Biochemist: The target is a YafQ family toxin from a type II toxin-antitoxin system in Actinomycetota: MLRVAYTAKFQRDVKRLKKKHYDLGPLEALIDLVAQNTPEALEELRRRHNMHDLKGEWSGSRECHVANAGDWLVIWRDEDTFVIFQRTGSHDDLFR

The starting binder is a nanobody: QVQLVESGGGLVQAGGSLRLSCAASGRTSSISTMGWFRQAQGKEREFVATINWSDGSTYYTNSVKGRFTISRDDATNTVYLQMNSLKPEDTAIYYCAAWEGYSSTGGQNSLFWDYWGQGTQVTVSS

Predicted structure:
């Protein structure tokens, strides 16, 4: 299992989701899935969460969808021994 | 602002029991979830138990299931942790925590929790 870190922006994003009354269960489960870093977990991220690599200024980071419905994204950066969660929220919140 | 005050910690023999209390004061009407975390010396803080105010649901980390019970008293805004069959590995500082959000998976990630008590020491001797 990889260690997990959070950027200050990710923490602010989570506070915004709490103010919007989101159920944070799906986000918690996604964070745990990313941290597993097993072949099975990566396959689930690709198939059920539409995981893909980002380009440009986000090069080196990955994005996926948190839940089966809605516009809820997570962006993280993989390091050799840990994962840094960078952003979470709607497409408009993240890419405006 | 919310204040959380833990009590009930102490020294107990293995196999014994303790009951921790956490009293919440201040603007407590916004709190929807309370729970317990613990931190053993040299280790990261870990989740122990959650109780959701809205539906009464509870969650426990695997190592305490069947031994620990979280409960609440709405009249006094107090949460309890009944700890039975204590083991030396339960030795830690126990922190009460609370937050204004909701998680359908228990909120085991400490990132989600807004308010924290100062902690109470629990020591289980062999």

How does it sit?

Structural biologist: All structures and binding effects here are calculated, not measured. With residues numbered sequentially along each chain, the nanobody binds through CDR3. Its Y102 and S104 hold the target's loop around D23 and L24, while S103, T105 and backbone groups from G107 to N109 hydrogen-bond to the target's helical E28. Binder L111 packs against target Y6, F10 and Q11, and binder F112 against target V14, L24, L27 and E28. The target's K18 meets binder W99 and forms a salt bridge with D114.

Biochemist: What does Y102→N/N109→Y do to the nanobody?

Structural biologist: Predicted affinity decreases. Y109 trades a hydrogen bond to target Y6 for one to D32 and packs along that helix. N102 bonds to the backbone of target H21 instead of L24, while binder W99 and S103 lose contacts. Those losses may outweigh the new packing, so the starting design remains the current lead.

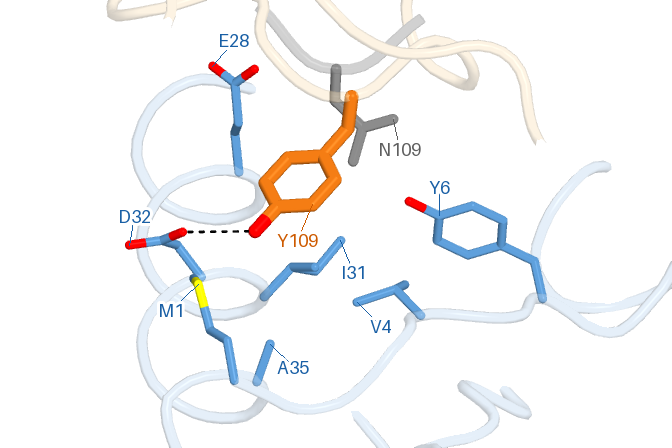
N109→Y near target Y6, E28, I31 and D32, with the old side chain gray, the new one orange and target residues blue. These views use one predicted model apiece and draw its polar contacts as dashes; the description keeps to bonds found in a majority of the models.

Biochemist: And S103→P/G107→Y/D114→E?

Structural biologist: It is strongly disfavored by the calculation, with no reliable pose. Proline removes the hydroxyl that bonded to target G25 and E28, and tyrosine may crowd the turn at 107.

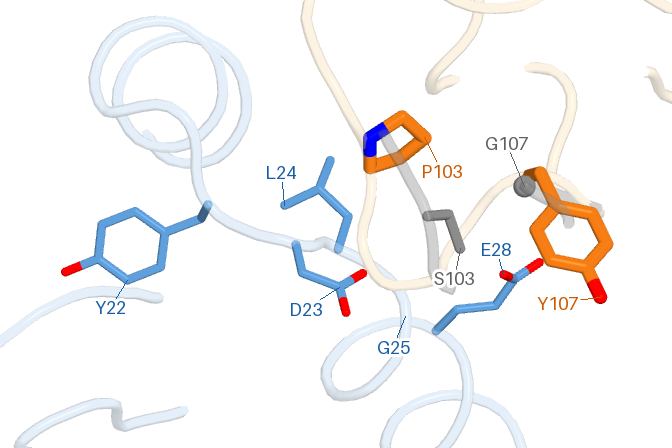
S103→P/G107→Y overlaid on the earlier pose, near target G25 and E28.

Biochemist: How about S104→H/Q108→Y?

Structural biologist: That comes out far behind in the prediction, and its placement is uncertain. Serine's small hydroxyl bonded to target D23, a fit histidine may be unable to copy.

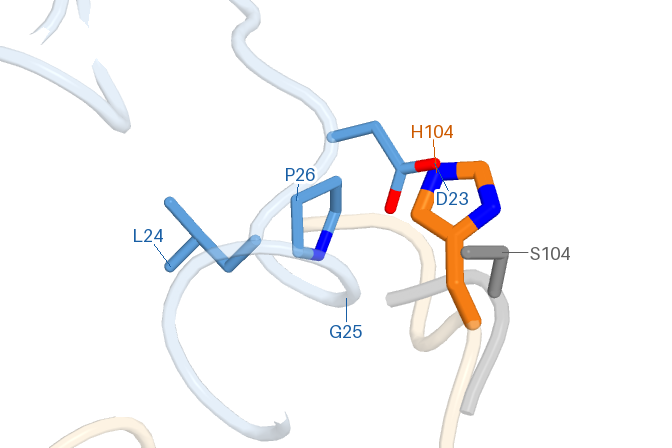
S104→H superimposed on the earlier pose, beside target D23.

Biochemist: What about Y102→L/S104→Y/D114→Y?

Structural biologist: It is far inferior by the score. No dependable complex emerges, perhaps because both side chains holding target D23 change and the charge that paired with K18 disappears.

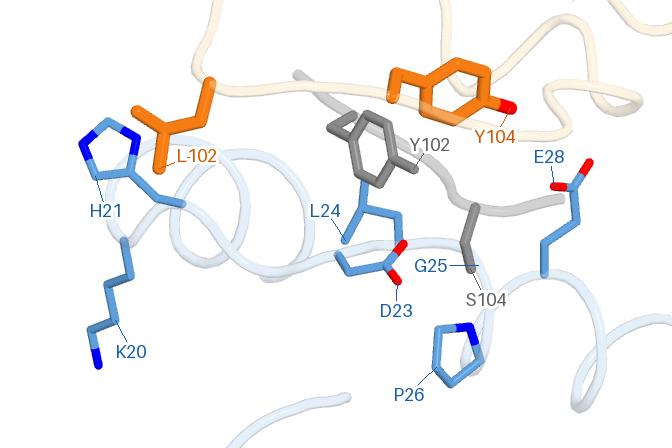
S104→Y/Y102→L laid onto the earlier pose, near target D23 and L24.

Biochemist: Y102→V/L111→D?

Structural biologist: The pair is predicted to be severely damaging, with no trustworthy pose. Aspartate would put a charge where leucine covered target Y6 and F10, which is probably costly, though valine may contribute.

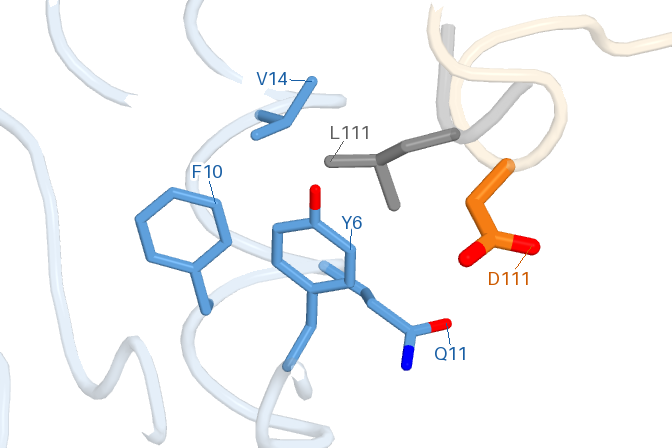
L111→D placed on the earlier pose, facing target Y6, F10 and Q11.

Biochemist: Next, S103→L/G107→N?

Structural biologist: Predicted affinity decreases sharply and the binding mode is unresolved. Leucine cannot supply serine's bonds to target G25 and E28, and the turn may need glycine's flexibility.

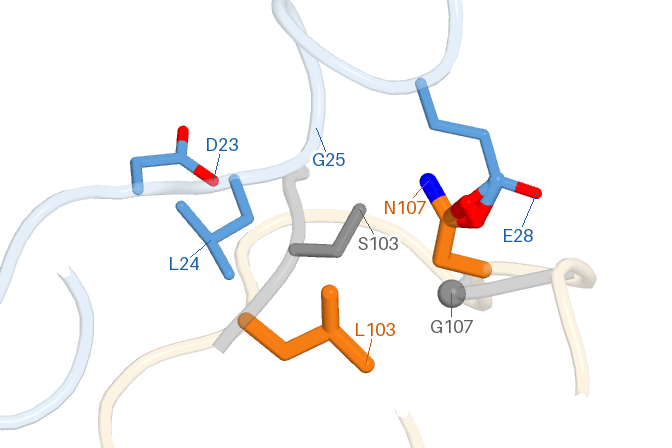
S103→L/G107→N near target G25 and E28.

Biochemist: What happens with S104→N/N109→P/F112→V?

Structural biologist: The calculation heavily disfavors it and finds no convincing arrangement. Proline lacks the backbone NH that likely bonded to target E28, and valine may be too short to reach L24.

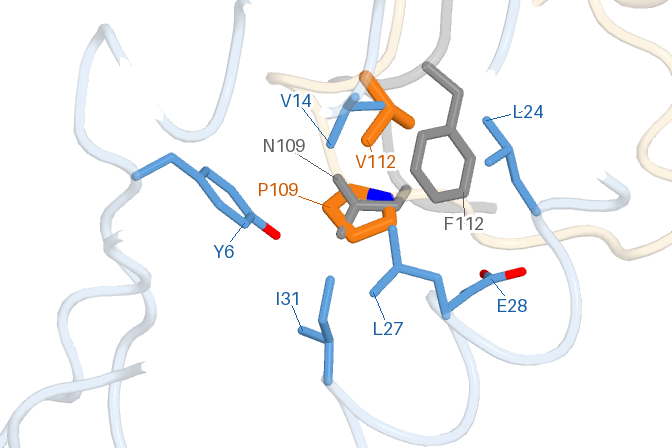
F112→V/N109→P near target Y6, L24 and E28.

Biochemist: And N109→Y/L111→I/F112→L?

Structural biologist: This candidate comes out ahead in the prediction and becomes the current lead. Y109 again gives up target Y6, packing on E28 and I31 and bonding to D32. I111 keeps target Y6 and Q11, and the smaller L112 keeps L24, E28 and a backbone bond to K18. Binder S103 now also packs on target L24. Tyrosine's broader reach may help, but the substitutions share the credit.

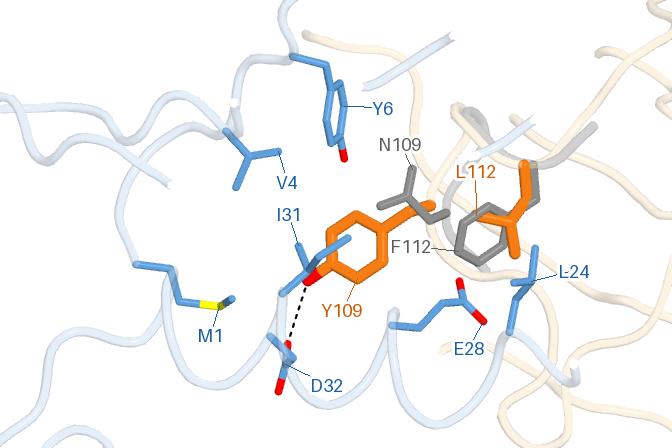
F112→L/N109→Y near target L24, E28, I31 and D32.

Biochemist: From there, Y102→L/Y109→K?

Structural biologist: It falls far behind in the prediction. K109 forms a salt bridge with target D32 but leaves I31. L102 only grazes target H21, abandoning D23 and L24, and binder S103 loses its contacts. The new charge pair apparently cannot compensate.

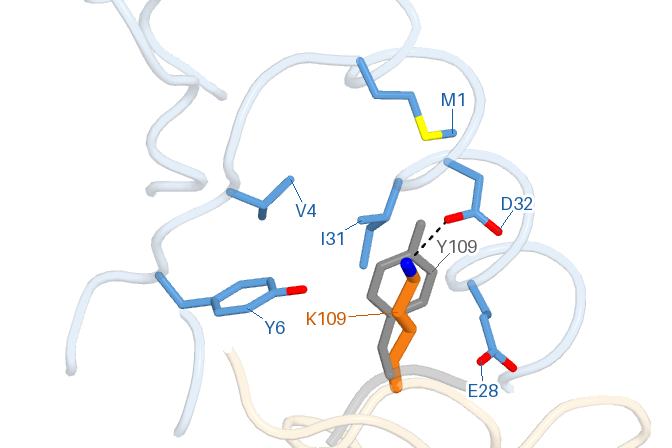
Y109→K near target E28, I31 and D32.

Biochemist: How does S103→Q/D114→G fare?

Structural biologist: It is greatly inferior by the score and cannot be placed reliably. Glutamine may be too long for serine's niche at target G25, and glycine forfeits the K18 salt bridge.

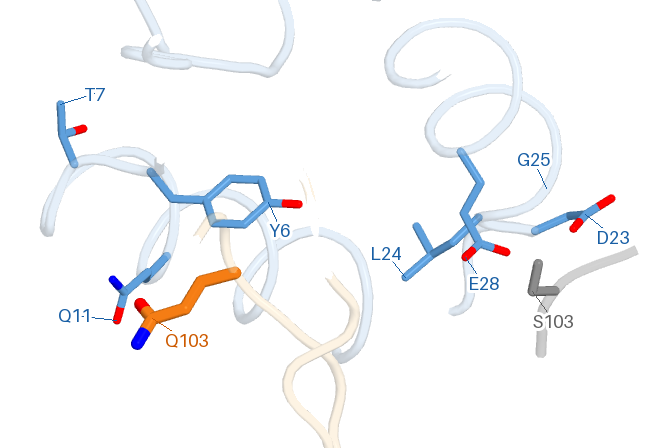
S103→Q overlaid on the earlier pose, near target L24, G25 and E28.

Biochemist: E100→D/S103→L?

Structural biologist: Predicted affinity drops steeply, again without a credible pose. Binder E100 only brushed target K18, so losing the serine hydroxyl is the likelier cause.

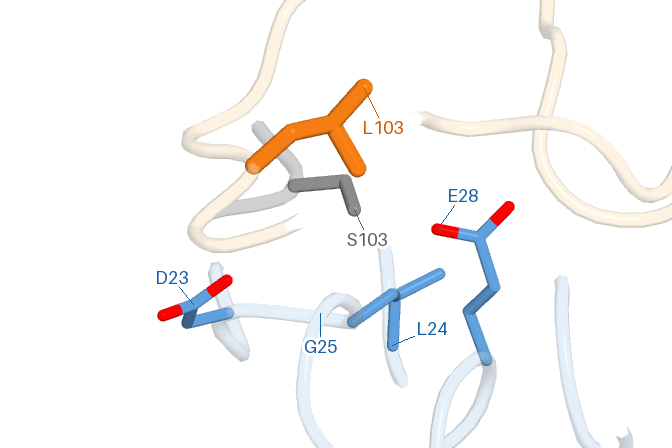
S103→L beside target L24, G25 and E28.

Biochemist: What of S103→R/G106→L/D114→L?

Structural biologist: The set is predicted to be very damaging, and the docking is uncertain. Bulk enters a compact loop beside target E28, and leucine cannot pair with K18's charge; either could matter.

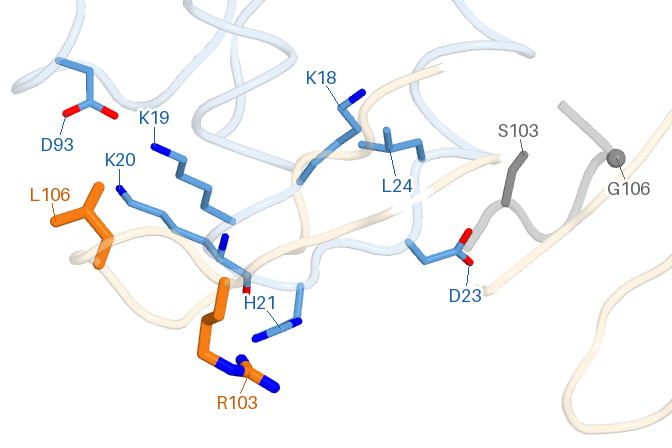
S103→R/G106→L superimposed on the earlier pose, with target K18, H21, D23 and L24.

Biochemist: And D55→G/W99→F?

Structural biologist: Predicted affinity increases, making this the current lead. Position 55, in CDR2, has no stable target contact either way. F99 barely reaches target K18, whereas tryptophan packed on K18 and L24. Binder E100 gains a backbone bond to target K18, and I111 reaches V14. The smaller ring may let CDR3 settle, but the contacts leave the cause unclear.

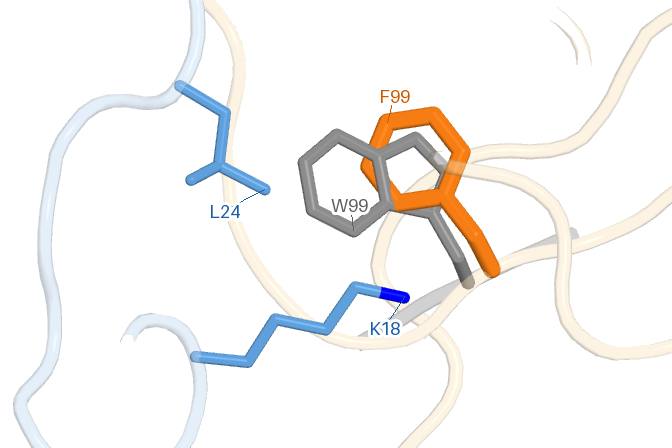
W99→F near target K18 and L24.

Biochemist: Then Y109→L/I111→P?

Structural biologist: It is strongly disfavored by the calculation, with no settled pose. Leucine cannot hydrogen-bond to target D32, and proline may distort the segment covering Y6 and Q11.

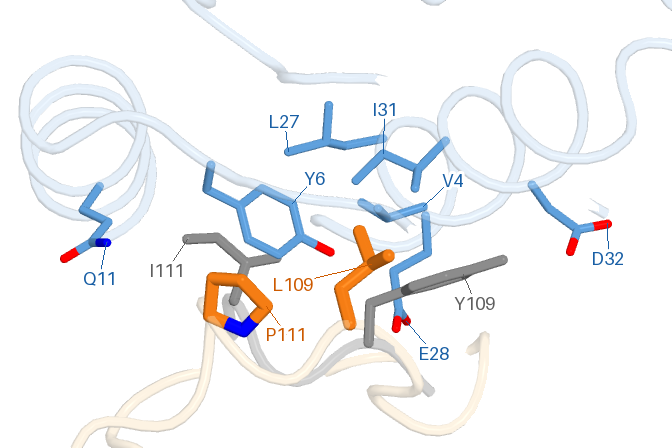
Y109→L/I111→P laid onto the earlier pose, near target Y6, Q11, I31 and D32.

Biochemist: What about Q108→R/W113→Y?

Structural biologist: That is superior by the score and takes over as the current lead. R108 keeps the backbone bond to target E28, packs against it and forms a salt bridge with D32. Binder T105 adds a bond to the target's G25 backbone, although the recent E100 and I111 gains vanish. Position 113 makes no lasting contact, so arginine on this acidic helix is the plausible, though unisolated, explanation.

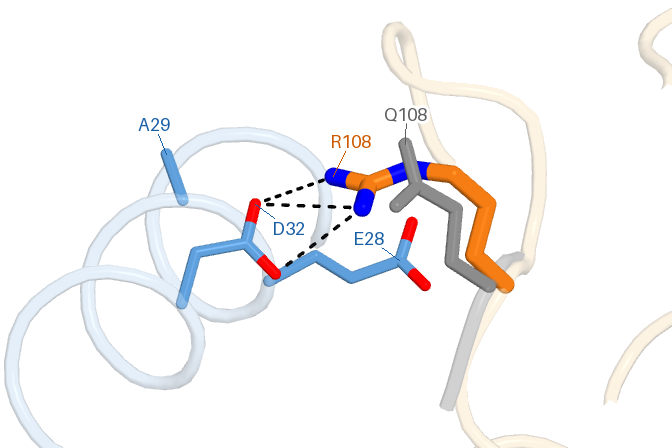
Q108→R beside target E28, A29 and D32.

Biochemist: S104→G/G107→P/R108→K?

Structural biologist: Predicted affinity decreases greatly. K108 retains the salt bridge to target D32, but G104 releases D23 and P107 loses the backbone bond to E28. Binder Y102 and S103 also lose bonds to target L24 and G25, suggesting the loop has loosened.

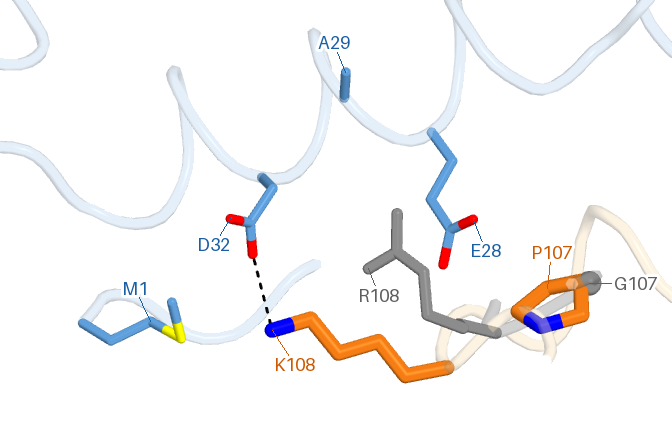
R108→K/G107→P near target E28 and D32.

Biochemist: And Y102→N/G107→P/Y109→H?

Structural biologist: This one finishes far behind in the prediction. N102 preserves tyrosine's contacts, and H109 even adds a bond to target Y6. Yet P107 again loses its bond to target E28 and binder S103 detaches, which points toward proline.

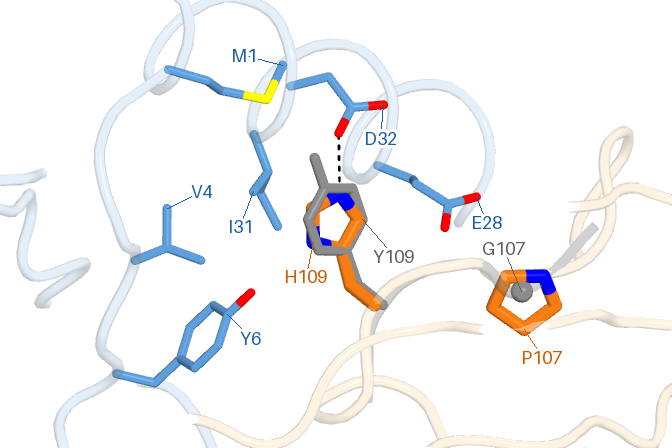
Y109→H/G107→P near target Y6, E28 and D32.

Biochemist: How about S103→R/G106→L/L112→F?

Structural biologist: It is much inferior by the score. R103 forms a salt bridge with target E28, F112 spreads onto V14, L27 and I31, and L106 still hardly touches. However, the hydrogen bonds from 103 to target G25 and from 102 to L24 disappear. Extra packing seems a poor substitute.

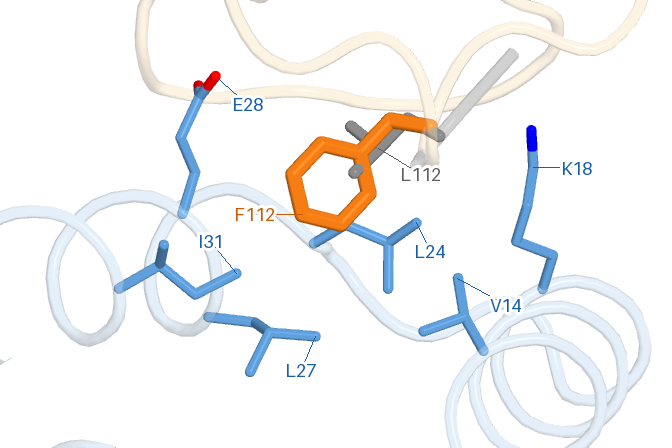
L112→F among target V14, L24, L27 and I31.

Biochemist: And E100→D/S104→G/L112→K?

Structural biologist: The combination is predicted to be highly damaging. D100 loses its slight touch on target K18, G104 lets go of D23, and K112 leaves L24. Binder Y102 disengages too, so the hold on the target loop appears to unravel.

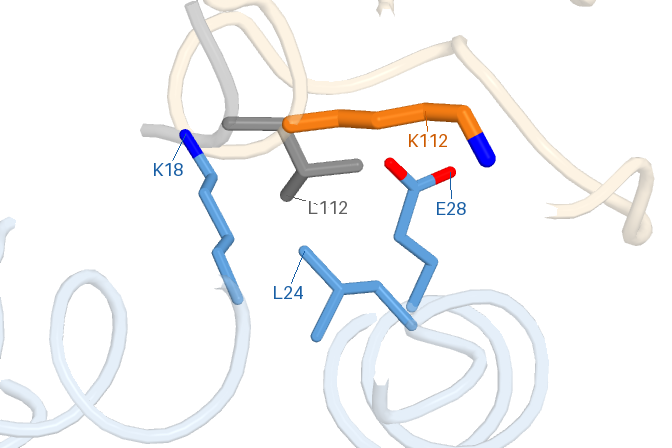
L112→K near target K18, L24 and E28.

Biochemist: Which design is best overall?

Structural biologist: The one carrying D55→G/W99→F/Q108→R/N109→Y/L111→I/F112→L/W113→Y. It comes out far ahead of the start in the prediction, with a confidently modelled interface that includes a salt bridge from framework E44 to target R3.

Its sequence is: QVQLVESGGGLVQAGGSLRLSCAASGRTSSISTMGWFRQAQGKEREFVATINWSGGSTYYTNSVKGRFTISRDDATNTVYLQMNSLKPEDTAIYYCAAFEGYSSTGGRYSILYDYWGQGTQVTVSS

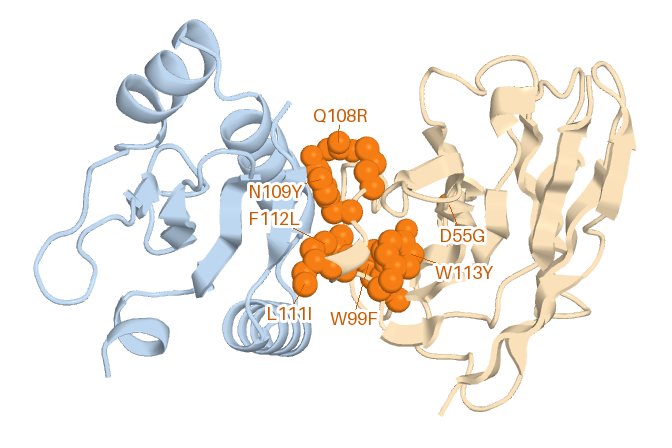
The final complex, with the target pale blue, the binder pale orange and side chains that differ from the start as orange spheres.

Biochemist: So what does this target want from a binder?

Structural biologist: The predictions favor a compact CDR3 that surrounds target E28 with hydrogen bonds and holds the stretch from D23 to G25. On the binder, that means tyrosine at 102, small hydroxyl side chains at 103 to 105, and glycine at 107. Arginine at 108 and tyrosine at 109 suit target D32 and its helix. Medium-sized hydrophobic residues at 111 and 112 cover target Y6, F10, Q11 and L24, while aspartate at 114 pairs with K18.

Because substitutions came in groups, individual preferences remain inferences. Still, the predictions argue against replacing either serine, introducing proline into this loop, putting a charge at 111 or 112, or gaining a salt bridge at the expense of the loop's hydrogen bonds.